The target is a Fido domain-containing protein from Agaricomycetidae.

Target sequence: MAAHAPRLARLFSPTFARAINAQIVYPATSQVINPNELEFALAKPLHKAHYQLESSAADLAASLSYGIIKGHPFLDGNKRTAFFLANEYVRAQGLPGLADGGKVGCP

Starting nanobody, numbered sequentially along the chain: QVQLQESGGGLVQPGGSLRLSCAASGSVSSIISMGWYRQAPGKQRELVAAINRSGNTDYADSVKGRFTISRDNAKNTVYLQMNSLKPEDTAVYYCTAFLSTGYPLYWGQGTQVTVSS

Backbone model:
């Protein structure tokens, strides 16, 4: 759904992914060593959702985690960050309408 | 705004090879990655291959080992080398470009690839 995709893109932005990695590697400093790989990995599930309509939330989450692990965008914590983001993606998809706000628009 | 011009499609025998090209123009500095989707008659579109500005690639399982995507950054052009072609590869192939987070892909007009005896 189109409204879902823009909203999820905001939730799984490079800014959000960097914040998660920073928490995961603390007290070490979070560092993005391959920013193009980070953007590439974060876009993959969104494009799959838009253009390969048979994809499940689990398939999209797997695509996200694989992209981060393969692309190795961070100095450290790539697997843990990938797992966290994939789980948050599944949780976001499993909460239809993000219920109590009624704020998830269908485009 | 990005415009995409595909070329290189055609008819080829099984086991043969074909090379697709896609030149990007317009706001090319905003392109994060380029790639190829394909759509066979009666089927949904599927990602074939993508390549980002750093040269890292992603491939559909069905084409790994047979297709290679590459990029000429100076010309803002991507290539899809298709080897060991099978009838199942018959489709319209679309060049795509991904710009800034949150936007849909830009799409070319498509080029027909037909693999037939």

Every structure and outcome here is computed, and none has been confirmed by experiment.

Against the starting nanobody, our first baseline, F98I is predicted to make a poorer binder. In CDR3, F98 rests against target A43 and H47. The shorter isoleucine may fill that space less well, but the variant has no reliable pose to check.

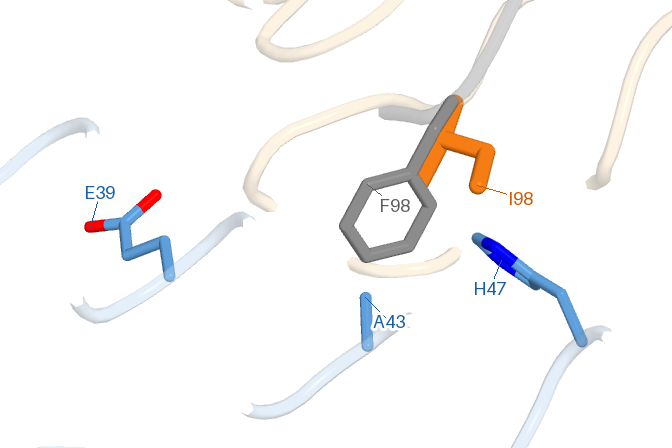
F98I near target E39, A43 and H47, with the old side chain gray, the new one orange and the target residues blue. Here and below, any dashes link polar atoms that lie close in one sampled model; some don't hold up in repeat predictions, and the text doesn't count them.

As a result of I32V+L105I, predicted affinity decreases. Binder I32 touches target E39, while L105 lies against target H47 and Y51 and forms a backbone hydrogen bond to the latter. The new contacts are uncertain, and either replacement could be responsible.

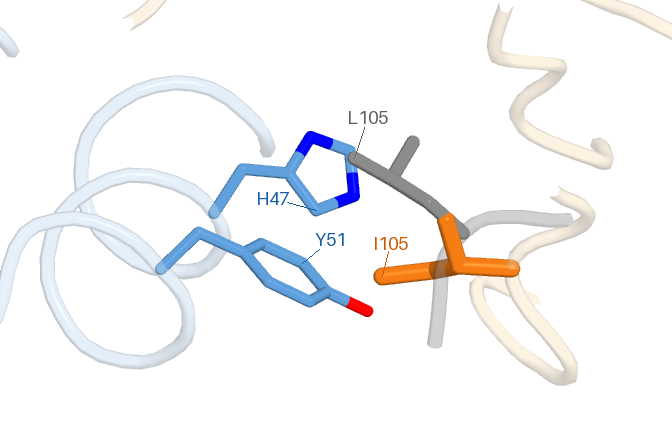
L105I beside target H47 and Y51.

The I32V+N56S design is modelled to bind better. V32 keeps the contact with target E39. In CDR2, S56 preserves the hydrogen bond to target E37 but now packs against F40, so a smaller polar group may fit more neatly there. The credit cannot be divided, and both replacements enter the baseline.

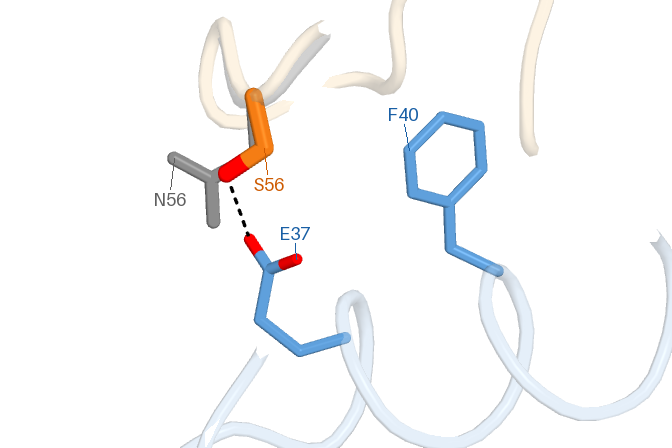
N56S beside target E37 and F40.

Against this baseline, D58S+L105I is predicted to leave a much poorer binder. D58 lies against target F40 and K44 and forms a salt bridge with the lysine, which neutral serine cannot do. That is a plausible cost, although L105I also alters a contact residue and no dependable pose emerges.

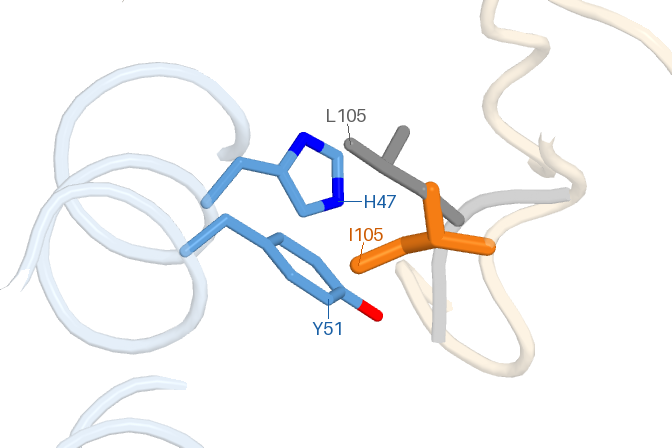
L105I with target H47 and Y51.

With D58W+Y103I, expected affinity falls sharply. Tryptophan puts a bulky, uncharged ring where aspartate pairs with target K44, while binder Y103 only grazes target H47 in the baseline. The lost charge is the more obvious suspect, but the variant cannot be placed with confidence.

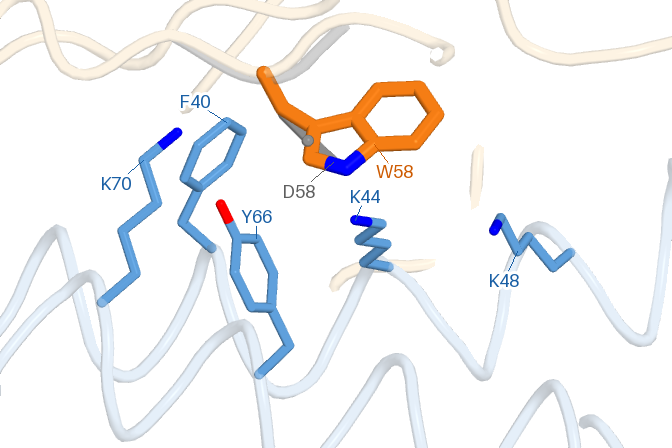
D58W among target F40, K44, K48, Y66 and K70.

Made on the V32 and S56 baseline, the F98I design is computed to bind far worse. It gives up the aromatic ring that meets target A43 and H47, and no trustworthy pose shows isoleucine making up for it.

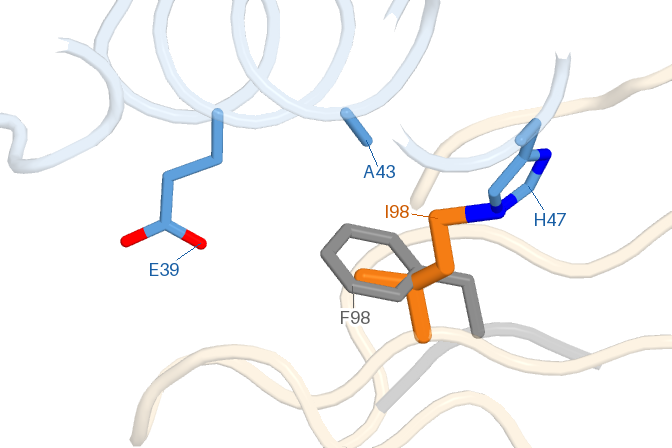
F98I near target E39, A43 and H47.

Compared with the baseline, T57S+P104G is predicted to give a much weaker binder. T57 bonds to target K70 through its backbone, and P104 only brushes target Y51. These contacts do not explain the loss, and the new pose is unresolved. Added flexibility in the loops is one possibility.

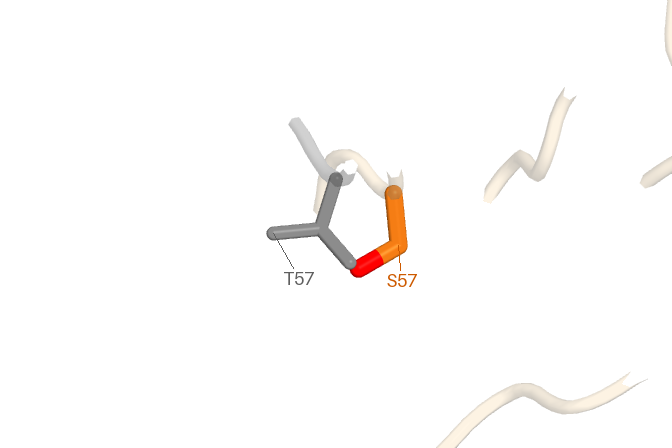
T57S, with no target residue close enough to be drawn.

As a result of S54N, modelled affinity drops steeply. Binder S54 forms a hydrogen bond to target N36. Asparagine can make such bonds too, but its extra length may spoil the geometry. There is no reliable pose to confirm this.

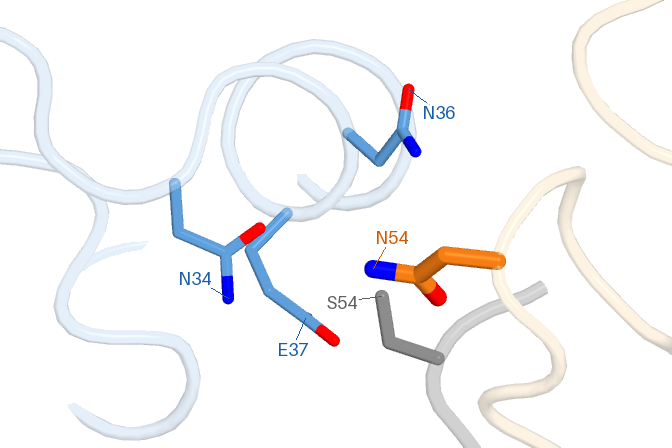
S54N near target N34, N36 and E37.

For the P104Q design, the interface is predicted to bind better. Where proline only skims target Y51, glutamine lightly touches H47, H50 and Y51, and the neighboring binder residue Y103 gains a backbone hydrogen bond to target H47. The benefit may come from a resettled CDR3. Simply removing proline may not be enough, given the loss with glycine, although that design also carries T57S. Q104 joins the baseline.

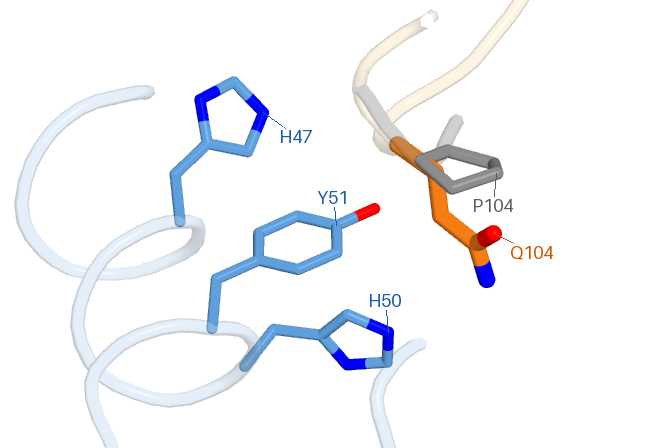
P104Q beside target H47, H50 and Y51.

Against the updated baseline, D58R+F98M is expected to make a far poorer binder. Arginine brings a positive charge toward target K44 in place of a salt bridge, and methionine removes the ring lying on target A43 and H47. Repulsion and looser packing could both contribute, though the new contacts are unknown.

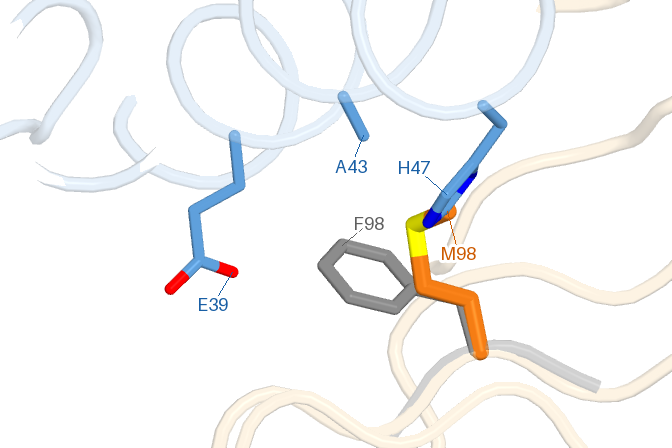
F98M near target E39, A43 and H47.

With Y103W, computed affinity decreases greatly. In the current baseline, Y103 nestles against target A5, P6, A9 and L46, besides its backbone bond to H47. The larger ring may not fit the loop as it stands, and the variant has no convincing pose.

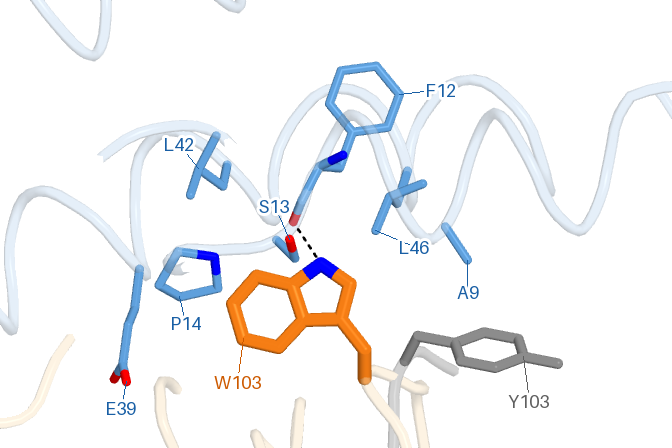
Y103W among target A9, P14, E39, L42 and L46.

The I51L+L105Q design is predicted to bind much worse. Binder I51 hardly reaches target F40, whereas L105 covers target H47 and Y51. Polar glutamine may suit those rings less than leucine does, but with two replacements and an uncertain pose, the cause stays open.

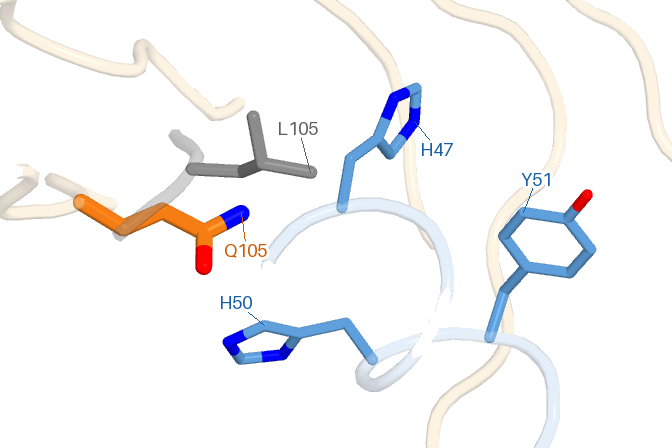
L105Q beside target H47, H50 and Y51.

Against the baseline that now includes Q104, F98I is predicted to leave a poorer binder. Isoleucine keeps the contacts with target A43 and H47 and adds L46, but the nanobody shifts. Binder Y37 gains hydrogen bonds to target H47, and binder E46 meets target Y51. Meanwhile binder L47 loses its backbone bond to target Q52, and binder Q44 and D58 come away from target E54 and F40, respectively. The losses appear to outweigh the gains, so F98 stays.

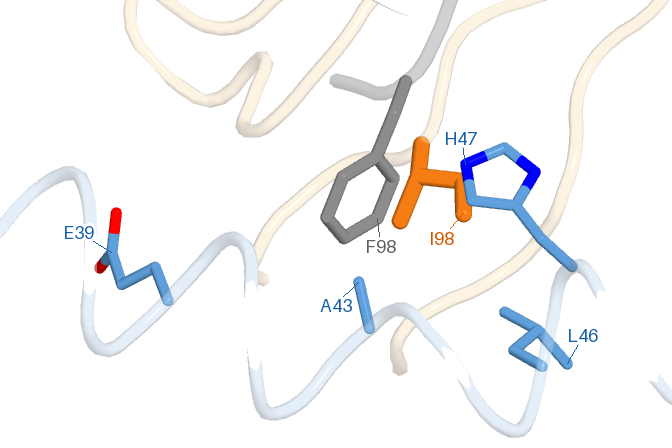
F98I with target E39, A43, L46 and H47.

As a result of S33D, predicted affinity increases. This CDR1 position keeps its contact with target F40 and now also reaches H47, with a hydrogen bond that a carboxylate is well suited to accept. Binder Y37 gains bonds to the side chain and backbone of the same histidine, and F98 picks up target L46. Binder Q44 and L47 lose contacts with the target stretch from Q52 to E54, apparently a fair price for the network around H47. D33 is carried forward.

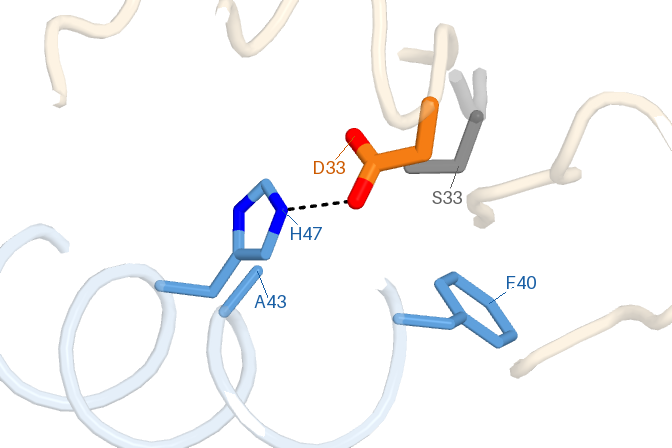
S33D beside target F40, A43 and H47.

For the F98I+Y103W design, the interface is modelled to bind better. Y103 by now packs only against target A9, whereas W103 spreads across A9, R10, P14, E39, L42 and A43. Position 98 moves from target A43 and L46 to L46 and H47. Elsewhere, binder L47 meets target H47, binder L105 meets target L46, and binder N52 bonds to the backbone of target N36.

Each replacement alone is unfavorable on earlier baselines. The smaller I98 may free room near target A43 for tryptophan, but D33 is also new since those designs, so its influence cannot be excluded. Both replacements join the baseline.

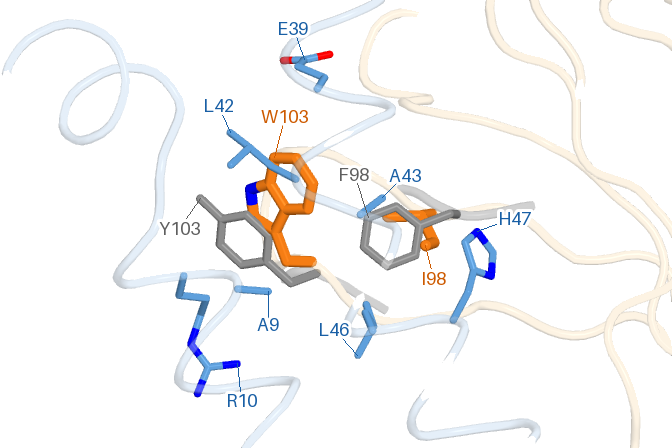
F98I+Y103W among target A9, R10, E39, L42, A43, L46 and H47.

Relative to that baseline, I51D+S56H is predicted to yield a much poorer binder. S56 bonds to target E37 and lies against F40, where histidine may be too large. I51 has little contact with the target, but a charge at this usually inward-facing position could unsettle CDR2. No firm pose distinguishes these explanations.

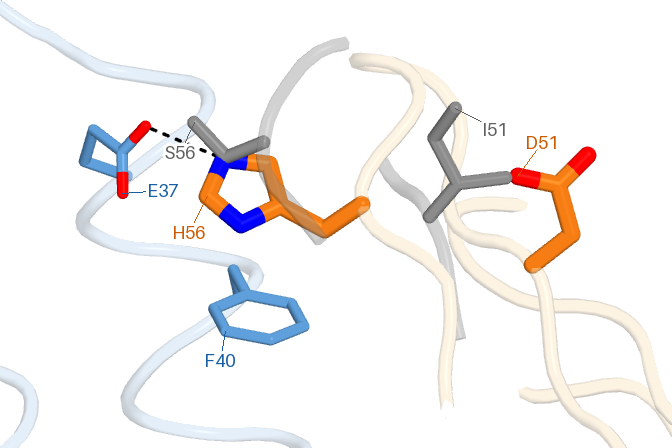
I51D+S56H near target E37 and F40.

With I98A, expected affinity falls a long way. Isoleucine fits against target L46 and H47, while alanine scarcely reaches H47. Binder W103 gains a contact with target L46, but binder Y37 loses target H50 and its bond to the H47 backbone, and binder N52 loses its bond to target N36. Bulk at position 98 seems to support contacts well beyond its own.

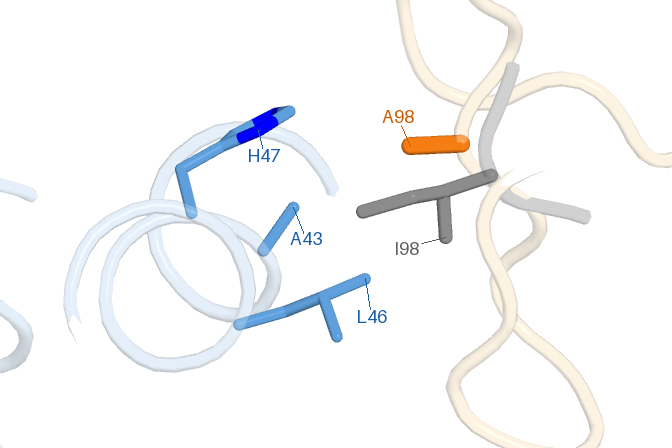
I98A beside target A43, L46 and H47.

The I51L+D58K design is computed to bind far worse. D58 now forms salt bridges with both target K44 and K70, so a lysine there would probably be repelled. The pose is uncertain, and I51L, at the fringe of target F40, may share the blame.

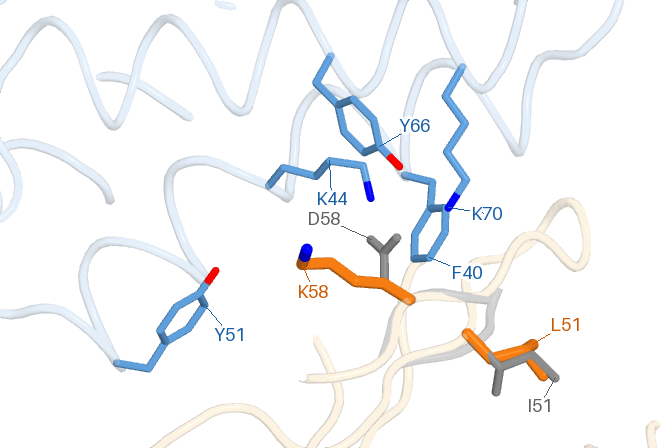
I51L+D58K near target F40, K44, Y51, Y66 and K70.

The best design overall is I32V+S33D+N56S+F98I+Y103W+P104Q. It is predicted to bind far better than the starting nanobody, and its interface is modelled with confidence.

Final sequence: QVQLQESGGGLVQPGGSLRLSCAASGSVSSIVDMGWYRQAPGKQRELVAAINRSGSTDYADSVKGRFTISRDNAKNTVYLQMNSLKPEDTAVYYCTAILSTGWQLYWGQGTQVTVSS

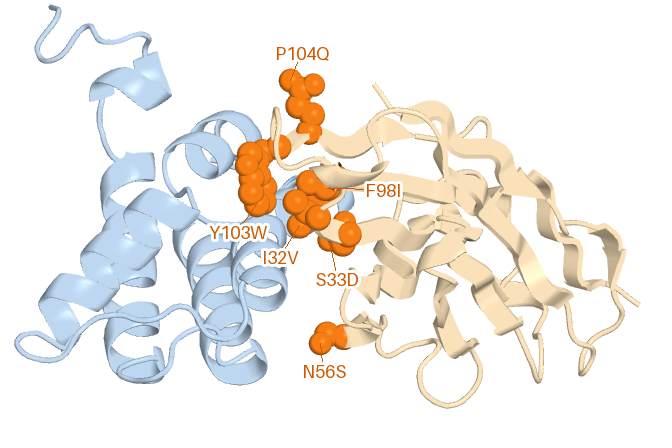
The final complex, with the target pale blue, the binder pale orange and the side chains that differ from the start as orange spheres.

For this target, the predictions favor a binder that follows the helical surface from N36 to Y51 and surrounds H47. Binder D33 and framework Y37 supply hydrogen bonds to that histidine, while hydrophobic L47, I98 and L105 cover target L46, H47, H50 and Y51. A large aromatic residue at binder position 103 extends the interface toward target A9, R10 and P14, although tryptophan is favored only in the company of I98 and D33. Glutamine is preferred to proline at binder position 104.

In CDR2, the predictions favor compact polar side chains at 52, 54 and 56, facing target N36, E37 and F40, and a negative charge at 58, facing target K44 and K70. They argue against lengthening S54 to asparagine or trimming position 98 to alanine. Every design that replaces binder I51, D58 or L105 also fares worse, so these are best kept, though each is changed only alongside another replacement.